# Substitutions in a nanobody against EDF46_0786

The target is EDF46_0786, a UPF0102 protein from Actinomycetes, possibly represented here by a single domain.

Target sequence: MTEDRTHSSPDRGSSPDRGSRLELGAAGEEIAAEYLRECGYRVLARNWRCPEGEIDIVVADDDWVVVVEVKTRSSHAAGHPFESVTPTKLARLRRLTGAWARENPREGSRLRVDAVAVTVAGTAPPTVEHLENVA

Starting nanobody: QVQLQESGGGLVQAGGSLRLSCAVSGIPSSKAATYWYRQAPGKQRELVAIIFTSGFTFYADSAKGRFTISRDNTKNTVYLQMDNLKPEDTAVYYCNASRLLRNYWGQGTQVTVSS

Here is the predicted structure of the unmutated complex.
């Protein structure tokens, strides 16, 4: 294993650039948050953590508290942007939503889980796809 | 009606600096994310920098460490400070405002960096 020569310098040839991936994800989350505010929601929390996991964004209006899962990609590659929204992942999102609600009670509000896919291609303005009530 | 007008382009020697301005009208600059793009002759347009309504900023790799995006809400203007300019930075620079899933473009300002 010639790890010393290939591991010390290479960027995209050996492993993903973790800093660039984190920056892209952060930009995608900002885009999603701005989109949700434009839809009329208030942002209550971002990157909220509990023992069961992390919620990307929590928003609310007068009627709803919405837990939002954000997916960010850098291209319009083939495949539906929400193909990774599996029953197992939805069950996890529902548990996280319950955890949020227990720690942040809000009378009169219903709970919902949404997914937001953001594409930041770099050659055109970002695009947003929003699927309501996925769980 | 939302309108964007870029200014501040021109001819500059390599290693020099320019500050581009994107004057925003029709909406407060605080209520739209503003993007800087550039397009060199014969190349695809490419993202340079973003400033979000939150104040969070994002830079393309080609801009990191040399360019700074900022916003002055009292002047309703977004700036791109470009330092240590290189001939490769020669392009038409465009600002874009994104609001309500609509994109508004300026007409662009030419930046030419001579060696």

The site is a glutamate-rich helical face running from target L24 to C39, flanked by the loops S20–E23 and G122–P126. Numbering is sequential along each chain and follows no antibody scheme. Every structure and binding change here is a computational prediction, not an observation. Each trial modifies the parent sequence, meaning the best nanobody so far.

## Trial 1

Binder L100, in CDR3, hydrogen-bonds through its backbone to target E38. L100->I: keep or toss?

Toss; predicted binding worsens. Isoleucine retains the bond and adds packing against target Y35 and E38, so the contacts do not explain the loss.

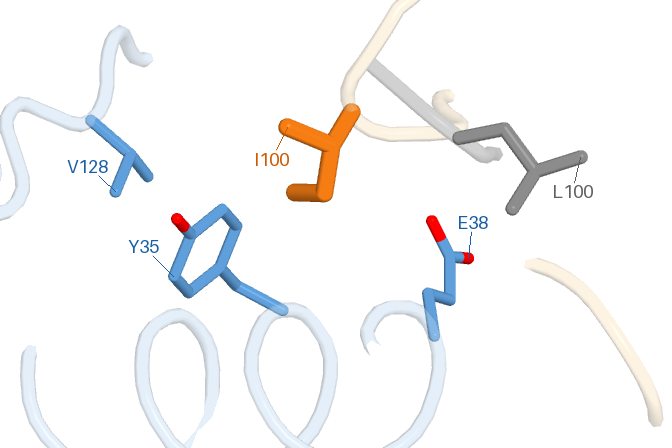
L100->I near target Y35, E38 and V128, with the old side chain gray, the new one orange and target residues blue. The close-ups each come from a single predicted structure, whose polar contacts are dashed; only those that persist from model to model count as bonds in the text.

## Trial 2

Binder G55 and Y59, in CDR2, make no lasting target contact. Does binding survive G55->Q/Y59->F intact?

Yes, it is predicted to improve, and both substitutions enter the parent sequence. The pose shifts, but Q55 still has no steady partner and F59 only grazes target E23. The benefit may be indirect, and neither substitution can be credited alone.

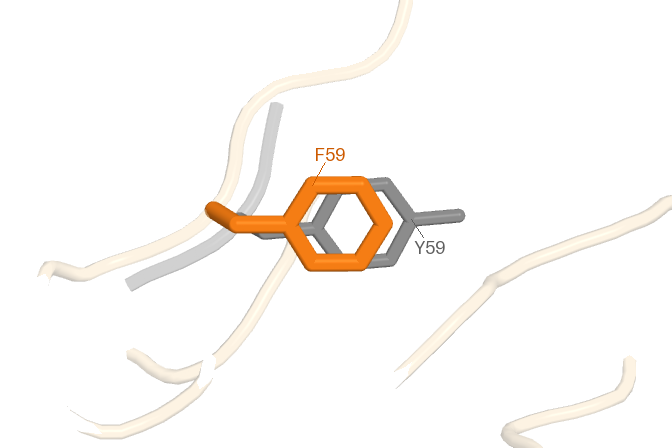
Y59->F, with no target residue near enough to draw.

## Trial 3

Binder Y35, in CDR1, rests on target P126, while binder L100 now both bonds to and packs against target E38. Does Y35->I/L100->F gain or lose affinity?

It loses a great deal of predicted affinity, and no reliable pose emerges. Removing a ring from the proline or crowding CDR3 could be responsible.

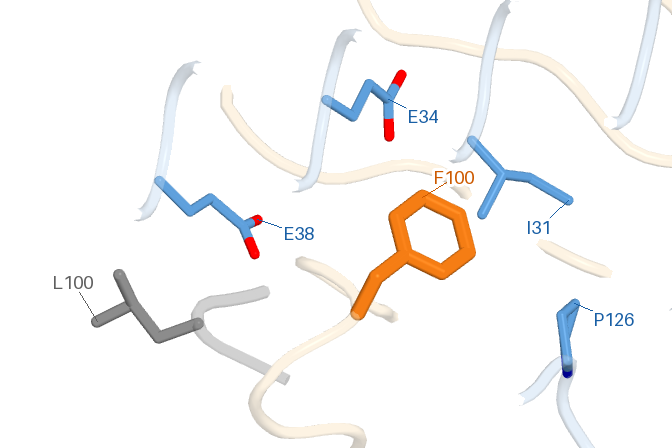
L100->F, overlaid on the parent pose, near target I31, E34, E38 and P126.

## Trial 4

Binder Y35 contacts target P126, and binder F52, in CDR2, lies across target A27, E30, I31 and E34. Keep or toss Y35->F/F52->D?

Toss; modelled binding is far worse, and the nanobody's placement becomes uncertain. Aspartate is the likelier culprit, since it would put a negative charge beside two glutamates, but the substitutions are not separated.

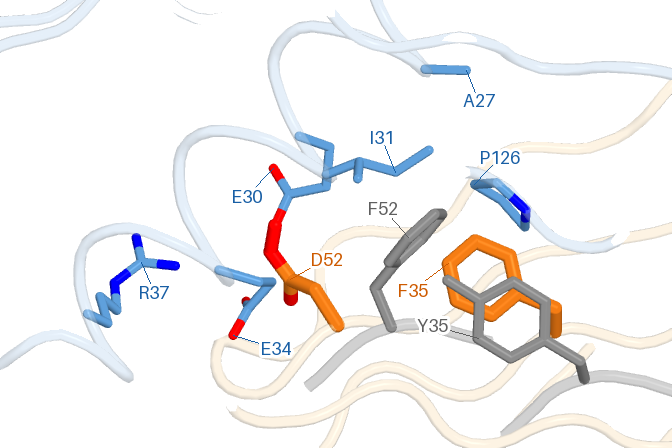
Y35->F/F52->D near target A27, E30, I31, E34, R37 and P126.

## Trial 5

Binder T53, in CDR2, packs against target E34 and hydrogen-bonds to it through both backbone and side chain. Does T53->S leave binding intact?

No, computed binding weakens sharply. Serine keeps both bonds, but the packing disappears and the pose moves. Threonine's methyl group may help seat the loop, at least in this parent sequence.

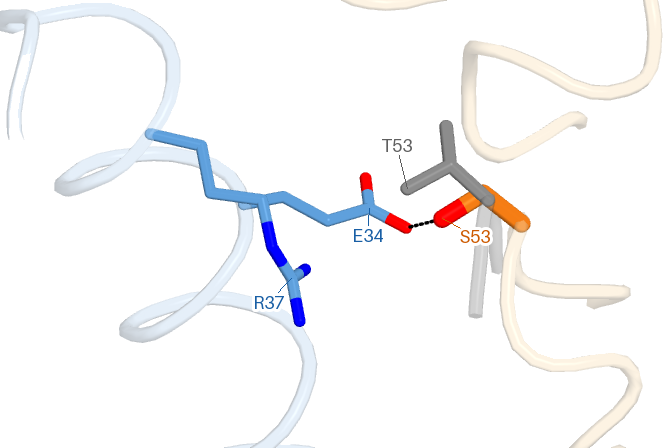
T53->S beside target E34 and R37.

## Trial 6

Binder L101, in CDR3, touches target Y35 and makes a backbone hydrogen bond to target E38. Does L101->F raise or lower affinity?

It raises predicted affinity and is carried forward. In a shifted pose, F101 retains the bond and packs against target Y35, E38 and C39. The broader ring probably covers this end of the helix more fully than leucine does.

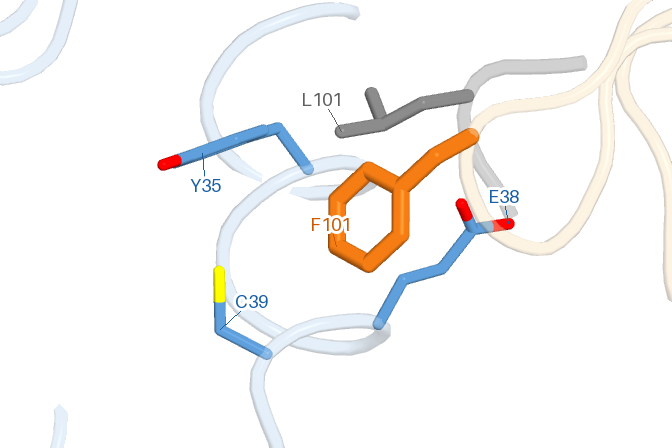
L101->F beside target Y35, E38 and C39.

## Trial 7

In CDR2, binder F52 covers target A27, E30, I31 and E34, and binder F56 touches target A26 and E30. F52->P/F56->L: keep or toss?

Toss; expected binding falls steeply, with no dependable pose. Two rings leave the helix at once, and proline may also distort the binder's backbone.

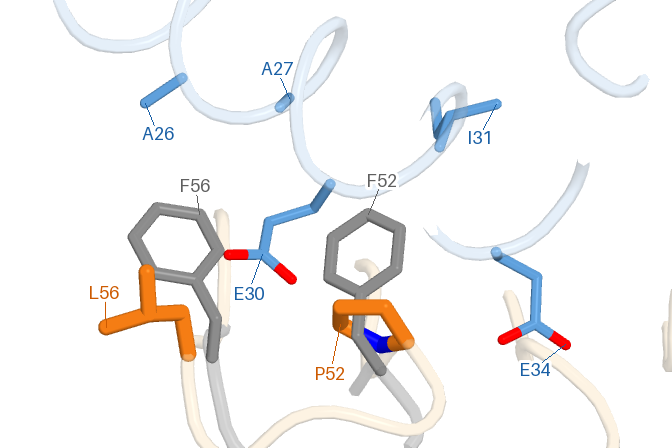
F52->P/F56->L near target A26, A27, E30, I31 and E34.

## Trial 8

Binder F52 sits mid-helix, and binder L100 meets target E38. Does binding withstand F52->I/L100->K?

No, it is predicted to weaken greatly, and the complex cannot be placed with confidence. Lysine might seem suited to a glutamate, but the pair fails regardless. Isoleucine, though hydrophobic, may be a poor substitute for a flat ring.

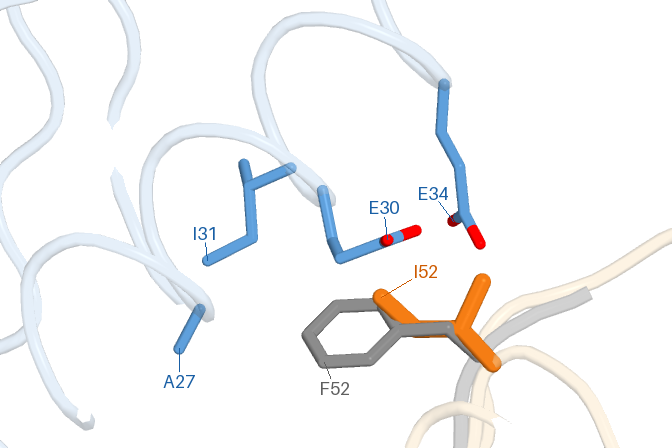
F52->I, overlaid on the parent pose, near target A27, E30, I31 and E34.

## Trial 9

The same binder residues contact target A27, E30, I31 and E34 (F52) and target E38 (L100). Is affinity gained or lost with F52->H/L100->H?

Much is lost in the prediction, which again yields no trustworthy pose. Histidine offers a ring, but perhaps one too small and polar for target A27 and I31. The change at binder position 100 may also contribute.

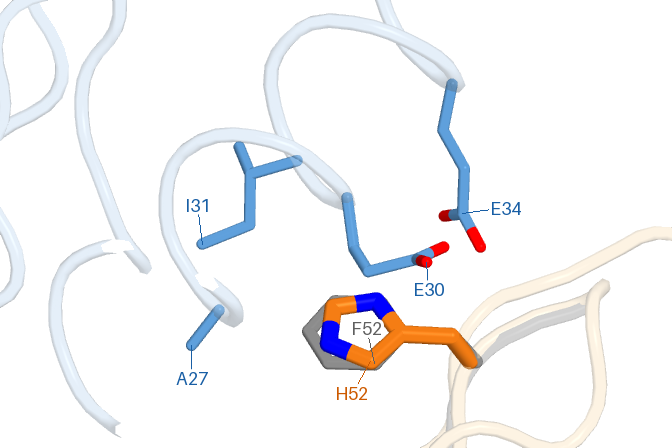
F52->H, overlaid on the parent pose, near target A27, E30, I31 and E34.

## Trial 10

Binder F58, in CDR2, packs against target E23, L24 and A27, next to the patch under binder F52. Should F52->A/F58->Y be kept or tossed?

Tossed; modelled binding is much worse. Y58 retains all three partners, whereas A52 merely brushes target E30 and E34. This points to the missing ring at position 52 as the probable cause.

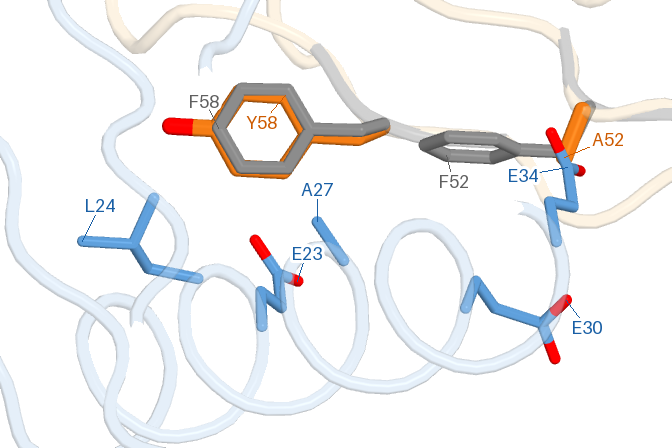
F52->A/F58->Y, with the parent overlaid on the new pose, near target E23, L24, A27, E30 and E34.

## Trial 11

Binder F56 contacts target A26 and E30, while binder F101 covers target Y35, E38 and C39. Does binding survive F56->K/F101->L intact?

Yes, predicted binding is about the same, so the parent sequence stays. K56 forms a salt bridge with target E30 and packs on L22, though it nears the like-charged target R46. Binder F52 also reaches target L22, and binder T57 gains backbone-to-backbone hydrogen bonds with target S20 and L22.

L101, however, gives up the packing on target E38 and C39. Given trial 6, a gain in CDR2 plausibly cancels a loss in CDR3.

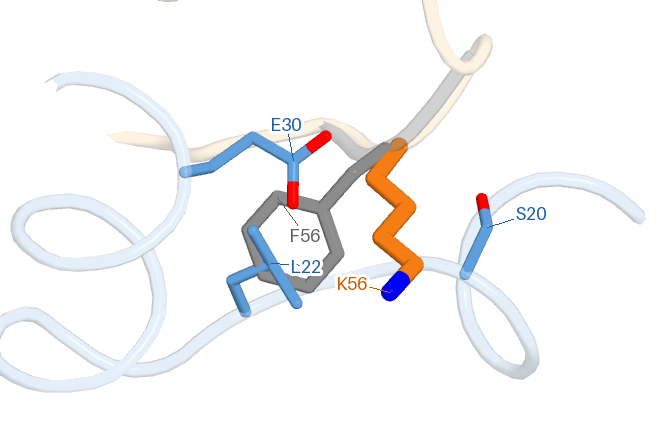
F56->K, with the parent overlaid on the new pose, near target S20, L22 and E30.

## Trial 12

Binder T53 bonds to and packs against target E34, and binder R99, in CDR3, only skims target E38. Does T53->S/R99->Y gain or lose affinity?

Neither; computed affinity is roughly unchanged, and the pair is not adopted. S53 again keeps the bonds without the packing, and Y99 remains marginal. The contacts do not explain the contrast with trial 5. Either Y99 or the F101 acquired since then may offset the missing methyl group.

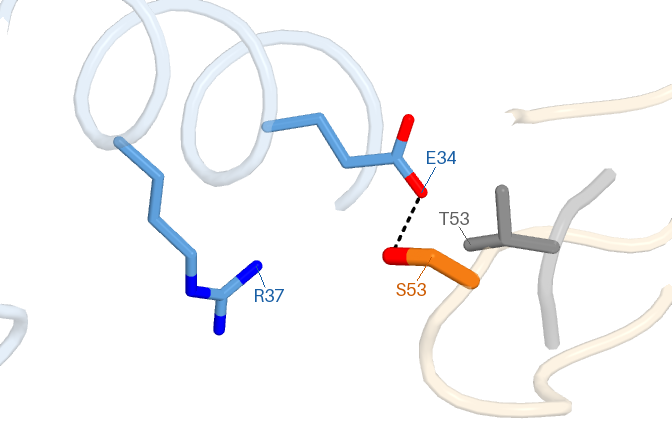
T53->S beside target E34 and R37.

## Trial 13

Binder T53 holds target E34 with two hydrogen bonds and close packing. T53->Y: keep or toss?

Toss; predicted binding drops heavily. Y53 keeps the backbone bond and still packs on E34, but the side-chain bond is gone. Tyrosine's hydroxyl probably sits too far out to do the job of a short side chain.

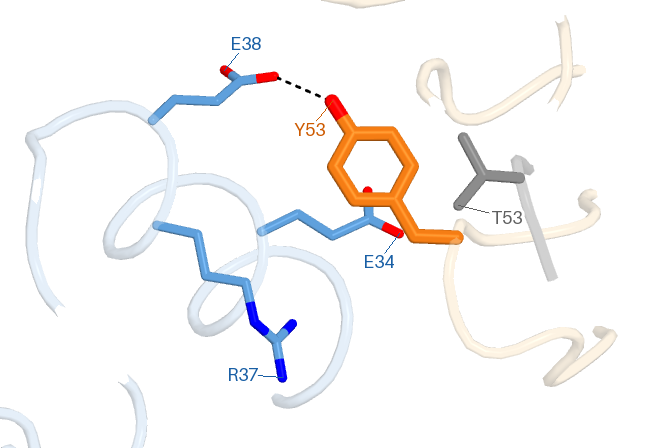
T53->Y near target E34, R37 and E38.

## Trial 14

Binder F58 covers target E23, L24 and A27, and binder F101 covers target Y35, E38 and C39. Does binding come through F58->L/F101->G intact?

No, it is expected to weaken severely. L58 reaches only A27, G101 hardly meets E38, and in the altered pose binder F52 loses target A27. Stripping packing from both ends of the helix likely loosens the whole interface.

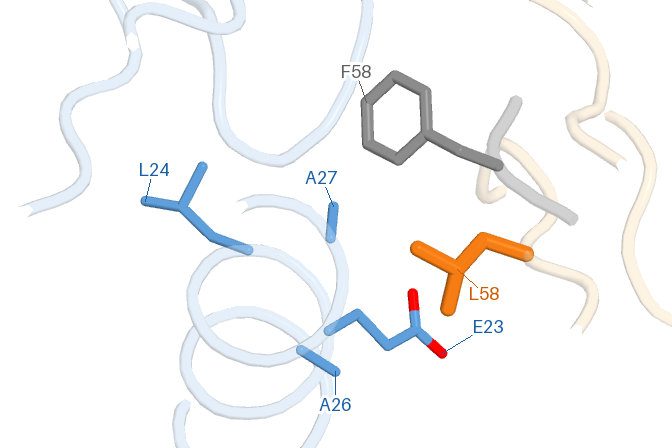
F58->L near target E23, L24, A26 and A27.

## Trial 15

Binder F56 lies against target A26 and E30, and binder F58 against target E23, L24 and A27. Does F56->K/F58->Y gain or lose affinity?

It gains predicted affinity and becomes the parent sequence. The pose shifts, and K56 packs on target L22 and E30 and forms a salt bridge with E30, despite the nearby target R46. Y58 keeps its predecessor's contacts.

As in trial 11, binder F52 reaches target L22 and binder T57 pairs with the backbone of target S20 and L22. That recurrence suggests lysine favors this arrangement, now with F101 retained, although tyrosine's share of the gain is unknown.

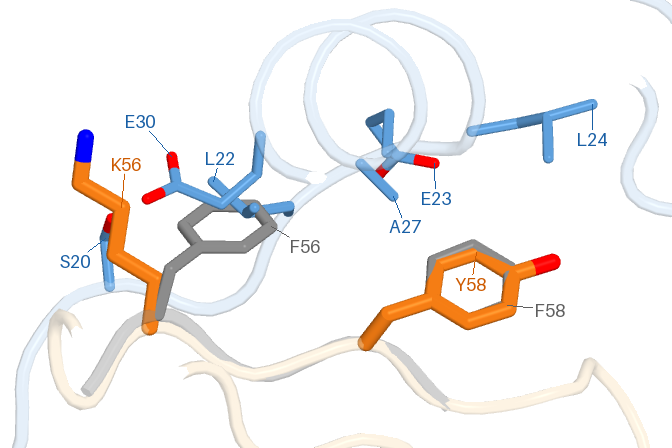
F56->K/F58->Y, with the parent overlaid on the new pose, near target S20, L22, E23, L24, A27 and E30.

## Trial 16

Binder S54, in CDR2, hydrogen-bonds to target E30, and binder Y58 rests on target E23, L24 and A27. Keep or toss S54->F/Y58->S?

Toss; modelled binding is far weaker. The pose changes, with F54 packing on target R37 and S58 touching target L22 and bonding to its backbone. These contacts apparently cannot replace the E30 bond and the aromatic packing.

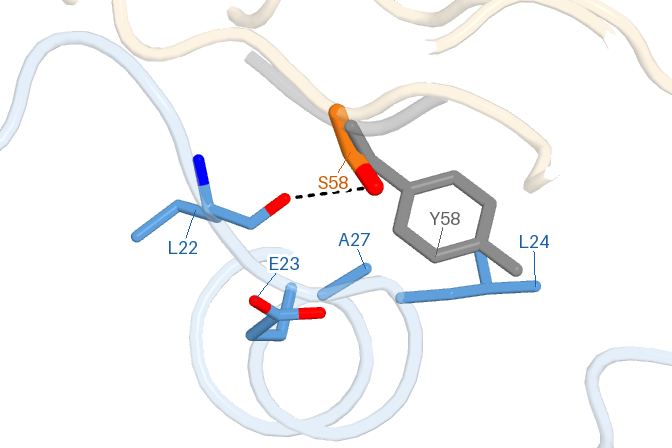
Y58->S near target L22, E23, L24 and A27.

## The resulting design

The best design comes from trial 15 and carries G55->Q/F56->K/F58->Y/Y59->F/L101->F. It has a confidently modelled interface and is predicted to bind far better than the starting nanobody.

Final sequence: QVQLQESGGGLVQAGGSLRLSCAVSGIPSSKAATYWYRQAPGKQRELVAIIFTSQKTYFADSAKGRFTISRDNTKNTVYLQMDNLKPEDTAVYYCNASRLFRNYWGQGTQVTVSS

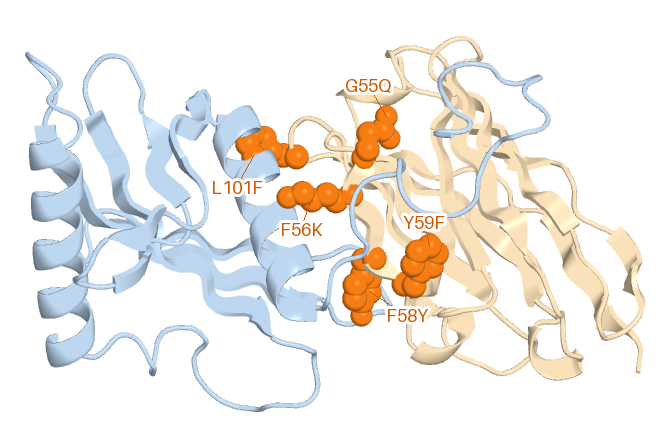
The final complex, with the target pale blue, the binder pale orange and side chains that differ from the start shown as orange spheres.

## What this target wants

The predictions favor three binder rings along the target helix: phenylalanine or tyrosine at 58 over E23, L24 and A27, phenylalanine at 52 over A27 to E34, and phenylalanine at 101 over Y35, E38 and C39. Every variant lacking F52 fares far worse, although each carries a second substitution.

Among these rings, the favored designs answer the target's glutamates with polar groups. Binder T53 bonds to E34, S54 and K56 engage E30, K64 pairs with E23, and the CDR3 backbone bonds to E38. Binder T57 and F59 contact the target's S20–L22 stretch. The target's G122–P126 loop is held by binder Y35, Y37, Q44, R45, L47, N103 and W105, of which only Y35 is varied here.

The predictions argue against shrinking the rings or putting bulk in place of the short hydroxyl side chains at binder 53 and perhaps 54. Serine at 53 is a context-dependent risk, and no tested replacement for binder Y35 or L100 appears in an improved design.